The starting design is a nanobody against a bacterial ChrR-like cupin domain-containing protein. Its CDR2 and nearby framework lie along the target's N-terminal stretch and a strand, while CDR3 reaches into a patch rich in aromatic residues. Structures and binding effects here are model predictions, so experiments could tell a different story.

Target: MNAISVNVNDMKWSGASGYPTGTEEKVLSMGGGIAPRTTLLRLPPGWKMDSHSHRFTELHYVLEGQVESQGQKYPVGTFRVIPKGVDHGPFGSEAGAIVLVVWCSLAEEAD

Starting nanobody: QVQLQESGGGLVQAGGSLRLSCAASGSTLSNPDTGWYRQAPGKEREQVAGIYNRTFLLYADSVKGRFTISRDNDTVYLQMNSLKPEDTAVYYCAAVDPDPDDYGGFGGYWGQGTQVTVSS

Computed backbone of the complex, before any changes:
């Protein structure tokens, strides 16, 4: 078993499909295989995203800045587990943020 | 539905080269992340190379400098040089396309695989 290694400083930010305009990403693991999809998301200042649900449980870790939702603030160092199938949000980021996001498989979580 | 088909595998002596191709048919994927994986008998499937965000190339440590992933429109290639017996495996291409109705979601597609055998 060989490791795959990336240094995010060697990558460029790209537009993040499926997110509000101005959201950018760096893809660290593509998903769909032996490891979950994993990205860095860059949220510009004033970022907003409506409430939504999704088919995968998401793990979020705030690396820079702060995320806000429903009166709660999630600064650097905040780790959140956001269950699949549950509406969450709306989200905002007044100052902007960088968030590590991991999408978990349903089958592995059930067992 | 998207279907992926690998080709270009075969038997080659150590030190030799092979070029694998992965063609997509059916529905068109919008801007997929793509990769090559391999699985040797009795071992887990592992990622060998990837193209993320159309332009970022990455490789497993054991193949850096020997393998090159590339894409020409909807065909993904893996150029494998300086092959070693340890590279013997079934090679699979994979593509992941974000689910347009689920922010940050995605689906995964796999080919059927092509055998690469590197003899001593």

Numbering runs sequentially along each chain, with no antibody scheme. Residues are the binder's unless marked as the target's, and each round builds on the baseline, the best design so far.

Round 1 puts arginine in place of Asn53, methionine for Tyr59, and serine for both Asp99 and Gly108. Asn53 rests on target Val27 and Asp99 forms a salt bridge with target Arg55; the others hardly make contact. Per the model, these swaps probably lower affinity. No reliable pose emerges, though the missing acid is one suspect.

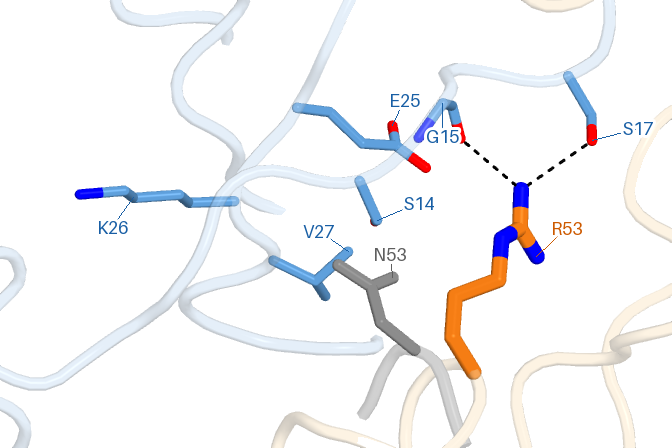
Arginine in place of Asn53 near target Ser14, Glu25 and Val27, with the old side chain gray, the new one orange and target residues blue. These views use one predicted model apiece and draw its polar contacts as dashes; only those that persist from model to model count as bonds in the text.

Round 2 tries serine in place of Asn53, beside target Val27, and glycine for Tyr103, which nestles against target Gly18, Tyr19, Met49 and His52. Predicted binding drops sharply. The pose is uncertain, but deleting a ring with so many neighbors seems the likelier cause.

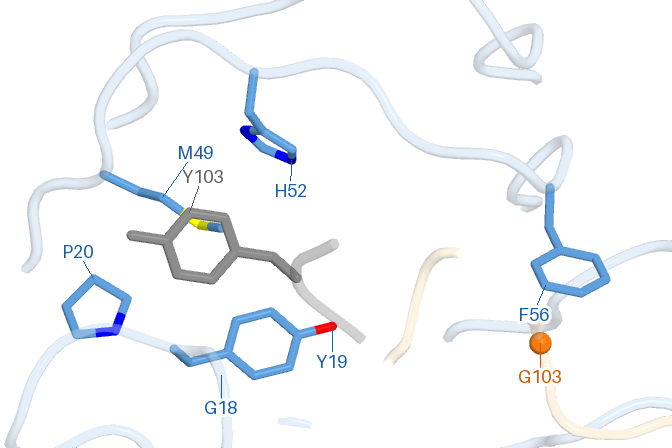
Glycine in place of Tyr103, overlaid on the earlier pose near target Tyr19, Met49 and His52.

Round 3 has tryptophan in place of Tyr52 and glutamine for Val96. The tyrosine lies along target Val27 to Met30, hydrogen bonding to the methionine's backbone, and Val96 touches that same methionine. Modelled binding is badly impaired, with no trustworthy pose. Extra bulk and polarity may both suit this greasy spot poorly.

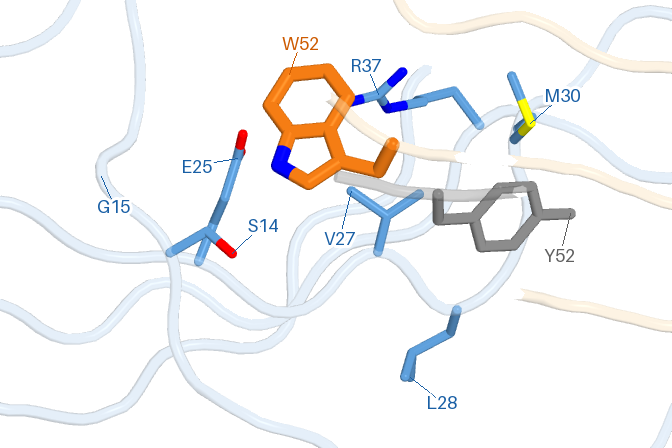
Tryptophan in place of Tyr52 near target Val27, Leu28 and Met30.

Round 4 brings threonine in place of Leu57, which has no steady contact, and glycine for Asp102, which grazes target Ser53 to Arg55. This variant seems to bind less strongly than the baseline in the model. It cannot be placed confidently, and such slight contacts don't explain the loss.

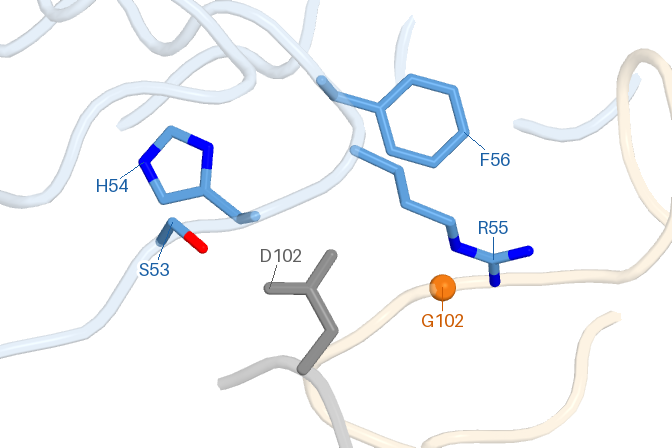
Glycine in place of Asp102, overlaid on the earlier pose near target His54 and Arg55.

Round 5 pairs serine in place of Asn53, by target Val27, with tyrosine for Phe106, which leans on target Arg37 and Trp103. Predicted affinity roughly equals the baseline's. The tyrosine meets target Arg37 and Phe56, so another aromatic ring appears acceptable. The starting design remains the baseline.

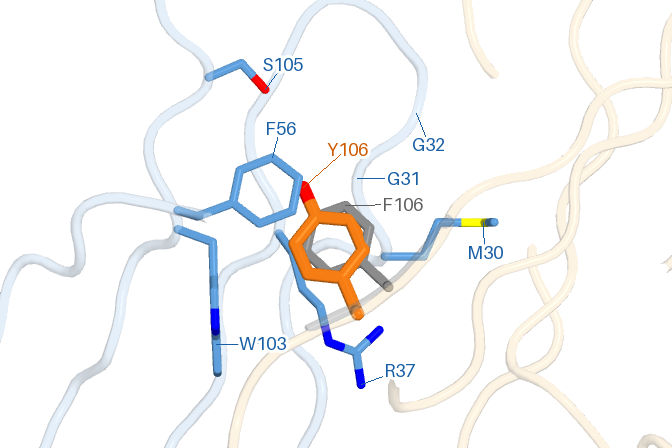
Tyrosine in place of Phe106 among target Arg37, Phe56 and Trp103.

Round 6 again puts serine in place of Asn53 beside target Val27, now with valine for Pro98, which has no stable partner. Per the model, the pair probably boosts affinity. Ser53 only brushes the target, while Val98 settles against target Ser17. That added contact is a plausible reason, though untested alone. Both swaps carry forward.

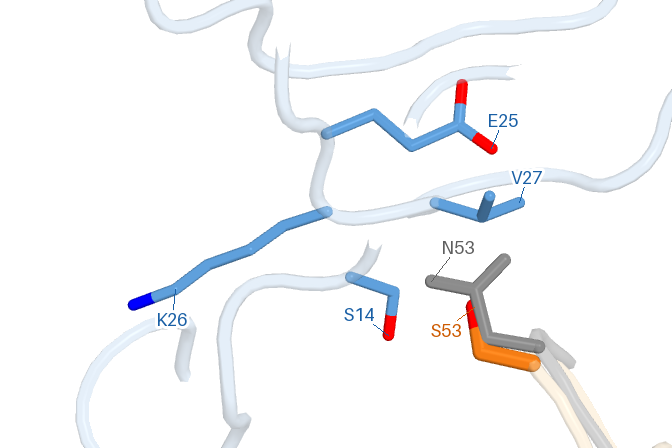
Serine in place of Asn53 near target Ser14, Glu25 and Val27.

Round 7 tries tyrosine in place of Asp33, alanine for Ser53, asparagine for Tyr59 and isoleucine for Val98. Asp33 touches target Val27 and pairs with target Arg37, Val98 meets target Ser17, and the other two are peripheral. Predicted binding falls steeply, and no dependable pose is found. Replacing a salt-bridging acid with a bulky ring could be responsible.

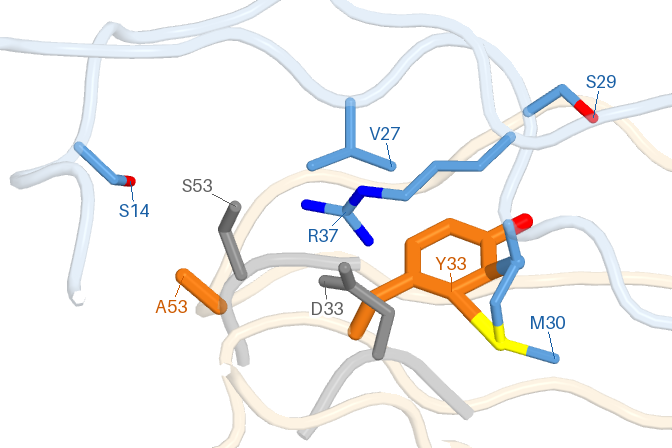
Tyrosine in place of Asp33 and alanine for Ser53 near target Ser14, Val27 and Arg37.

Round 8 puts arginine in place of Thr34, which skims target Met30, and histidine for Tyr103, which contacts target Tyr19, Met49 and His52. Modelled binding is impaired. Arg34 adds no contact and His103 loses target Tyr19, suggesting the smaller ring fills this site less well.

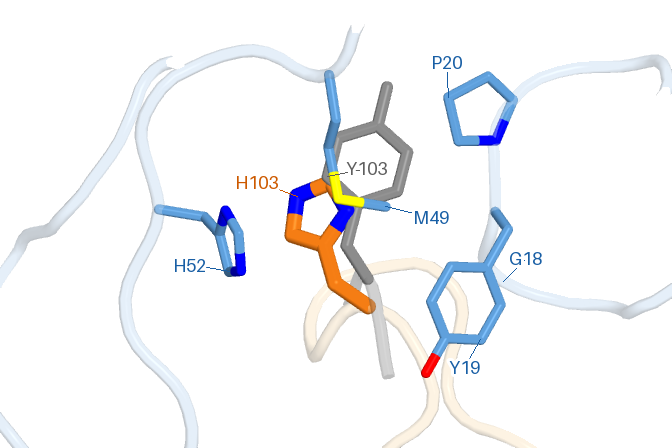
Histidine in place of Tyr103 near target Tyr19, Met49 and His52.

Round 9 combines histidine in place of Tyr52, aspartate for Val96, tryptophan for Tyr103 and lysine for Phe106. The first two old residues share target Met30; the others cover the aromatic patch, including target His52 and Trp103. The variant is predicted to bind far less strongly than the baseline. With no credible pose, I can only suspect the charges introduced at hydrophobic contacts.

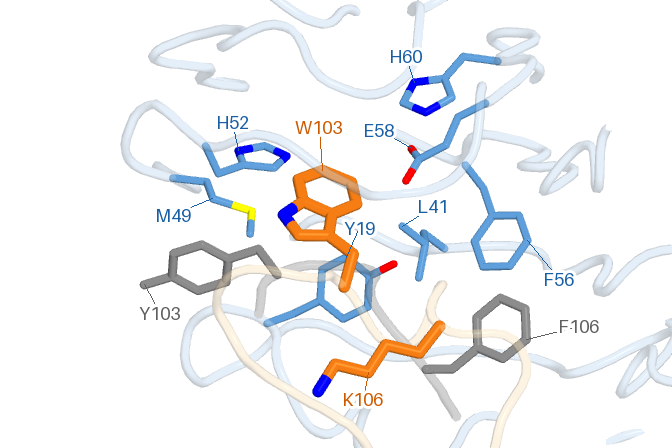
Tryptophan in place of Tyr103 and lysine for Phe106 near target Tyr19, Met49, His52 and Phe56.

Round 10 has tryptophan in place of Tyr103, beside target Met49 and His52, and aspartate for Phe106, which lies against target Arg37, Phe56 and Trp103. Predicted affinity trails the baseline's by a wide margin, and the pose is again unresolved. Position 106 may need a ring more than a charge, but the tryptophan is shared with round 9 and could be to blame.

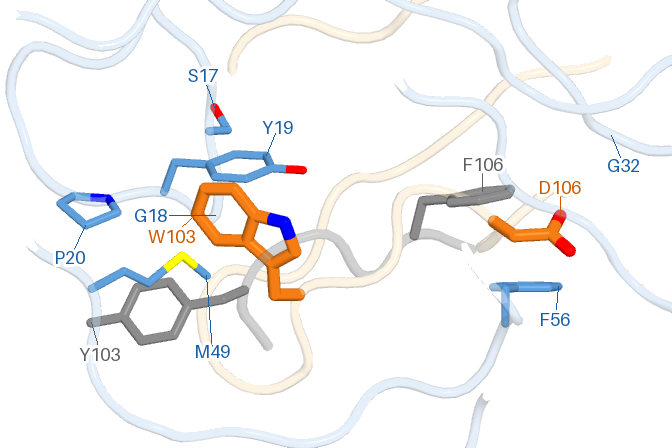
Tryptophan in place of Tyr103 and aspartate for Phe106, overlaid on the earlier pose near target Tyr19, Met49 and Phe56.

Round 11 uses valine in place of Leu58, which rests on target Ile4 and Val6, and arginine for Gly107, which makes no lasting contact. Per the model, affinity probably rises. Val58 keeps both partners, and Arg107 reaches target Ala110 despite sitting near the like-charged target Arg55. Tyr37 gains contact with target Gly32 and Gly33, and Asp99 regains its salt bridge, so the binder may seat better overall. Both swaps stay.

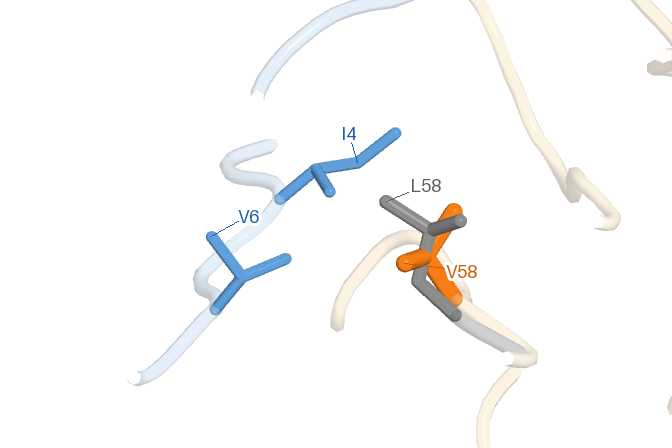
Valine in place of Leu58 beside target Ile4 and Val6.

Round 12 puts glycine in place of Arg54, which has no regular partner, and threonine for Gly108, whose backbone hydrogen bonds to target Ala110. Predicted binding goes up. Gly54 makes no steady contact either and Thr108 just grazes target Gly32, so the contacts leave this unexplained. Both join the baseline.

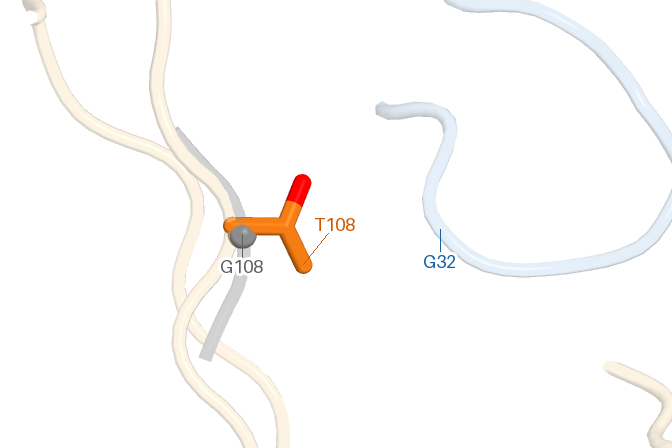
Threonine in place of Gly108 near target Gly32.

Round 13 tries arginine in place of Ser53, leucine for Tyr59, isoleucine for Phe106 and threonine for Arg107. The first two old residues touch the target lightly, Phe106 sits against target Arg37, Phe56 and Trp103, and Arg107 is near target Arg55. Modelled binding is impaired. Arg53 pairs with target Glu25 but approaches the positive target Arg37, and Asp99 loses its salt bridge. Ile106 keeps the same neighbors, though perhaps fits them less well than a flat ring.

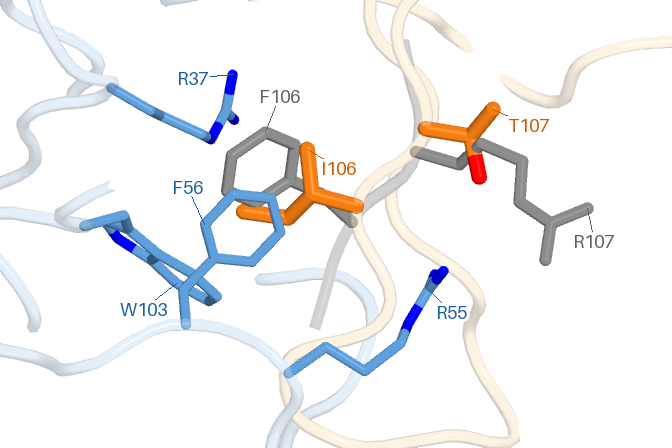
Isoleucine in place of Phe106 and threonine for Arg107 near target Arg37, Arg55, Phe56 and Trp103.

Round 14 brings valine in place of Thr34, at the edge of target Met30, and aspartate for Gly105, which has no steady contact. The variant seems to bind about as strongly as the baseline in the model. Asp105 meets target His54 and Arg55 and hydrogen bonds to the latter's backbone. However, it nears the acidic target Glu58 and Asp99's salt bridge goes, so gains and losses may cancel. Neither swap is kept.

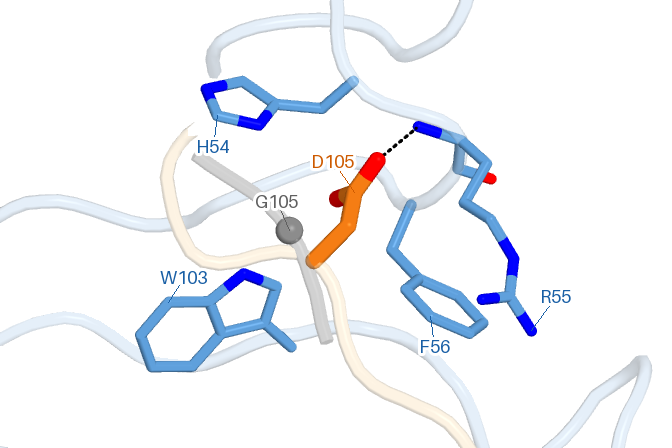
Aspartate in place of Gly105 near target His54 and Arg55.

Round 15 repeats aspartate in place of the uninvolved Gly105, with asparagine for Phe56, which covers target Val6, Asp10 and Met11. Predicted affinity about matches the baseline's, which stays unchanged. Asp105 behaves as before. Asn56 retains target Met11 and hydrogen bonds to the backbone of target Lys12, possibly compensating for the lost ring.

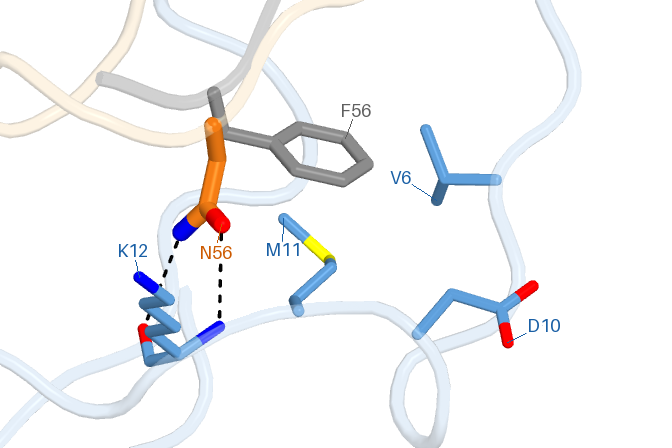
Asparagine in place of Phe56 near target Val6, Met11 and Lys12.

Round 16 puts phenylalanine in place of both Tyr52, which hydrogen bonds to the backbone of target Met30, and Asp99, the partner of target Arg55. Per the model, this probably lowers affinity. Phe52 still lies along the strand, while Phe99 merely brushes target Gly18. Losing both polar interactions may outweigh the hydrogen bonds gained elsewhere.

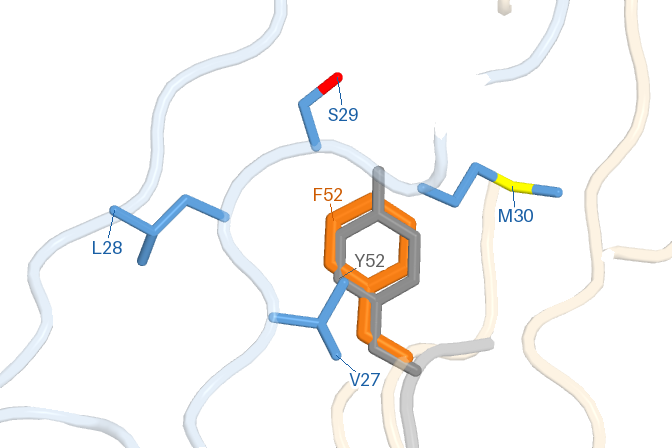
Phenylalanine in place of Tyr52 along target Val27 to Met30.

Round 17 tries arginine in place of Ser30 and glutamate for Pro100, neither of which holds onto the target. Predicted binding stays put. The new side chains find no steady partners either, which probably explains it, and the baseline stands.

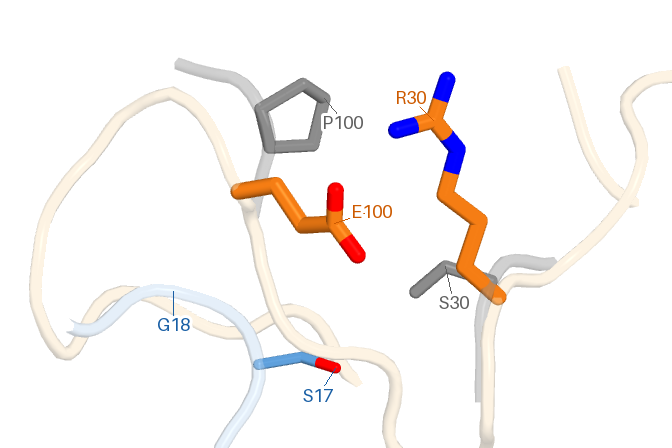
Glutamate in place of Pro100 and arginine for Ser30, with the old binder overlaid on the new pose and target Ser17 and Gly18 drawn.

Round 18 combines valine in place of Thr34, glutamate for Pro100, glycine for Asp102 and aspartate for Gly105. Thr34 skims target Met30, Asp102 now hydrogen bonds to the backbone of target Arg55, and the other two lack steady contacts. Modelled binding is improved. Asp105 takes over that hydrogen bond, Glu100 and Gly102 brush target Gly18, and Tyr103 gains a backbone hydrogen bond to that glycine. Each swap has appeared before without a gain, so the combination may matter: perhaps removing Asp102 spares Asp105 a competing acid. All four are kept.

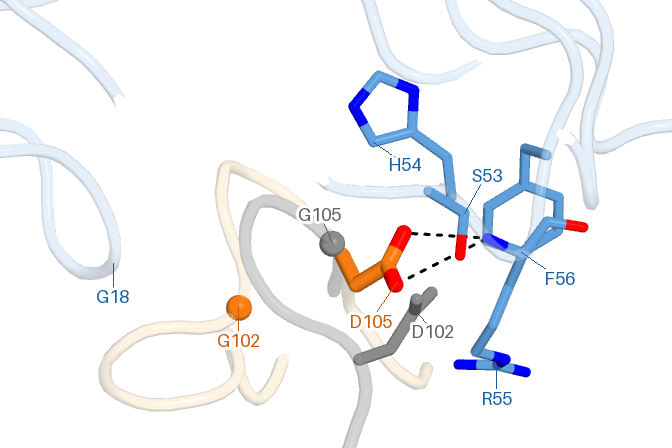
Aspartate in place of Gly105 and glycine for Asp102 near target Gly18, His54 and Arg55.

That makes the round 18 design the best overall, with a confidently modelled interface and predicted binding far better than the start's.

Final nanobody: QVQLQESGGGLVQAGGSLRLSCAASGSTLSNPDVGWYRQAPGKEREQVAGIYSGTFLVYADSVKGRFTISRDNDTVYLQMNSLKPEDTAVYYCAAVDVDEDGYGDFRTYWGQGTQVTVSS

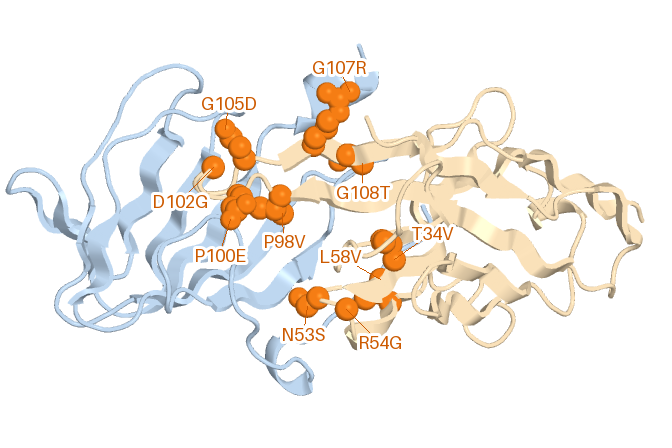
The final complex, target pale blue and binder pale orange, with side chains that differ from the start as orange spheres.

For this target, the predictions favor tyrosine at 103 against target Met49 and His52, and phenylalanine or tyrosine at 106 beside target Arg37 and Phe56. They favor Tyr52, Tyr37 and a small hydrophobic residue at 96 around target Met30, plus Asp33 opposite target Arg37. Valine suits 58, against target Ile4 and Val6, and 98, against target Ser17. Near target Arg55, aspartate at 105 looks best alongside glycine at 102. Position 56 appears more forgiving, and Ser53, Gly54, Arg107 and Thr108 all arrive in favorable pairs.

The predictions argue against charges at 96 or 106, resizing the rings at 52 or 103, and giving up the acids at 33 or 99. Since every round changes several residues, these preferences for individual positions remain inferences.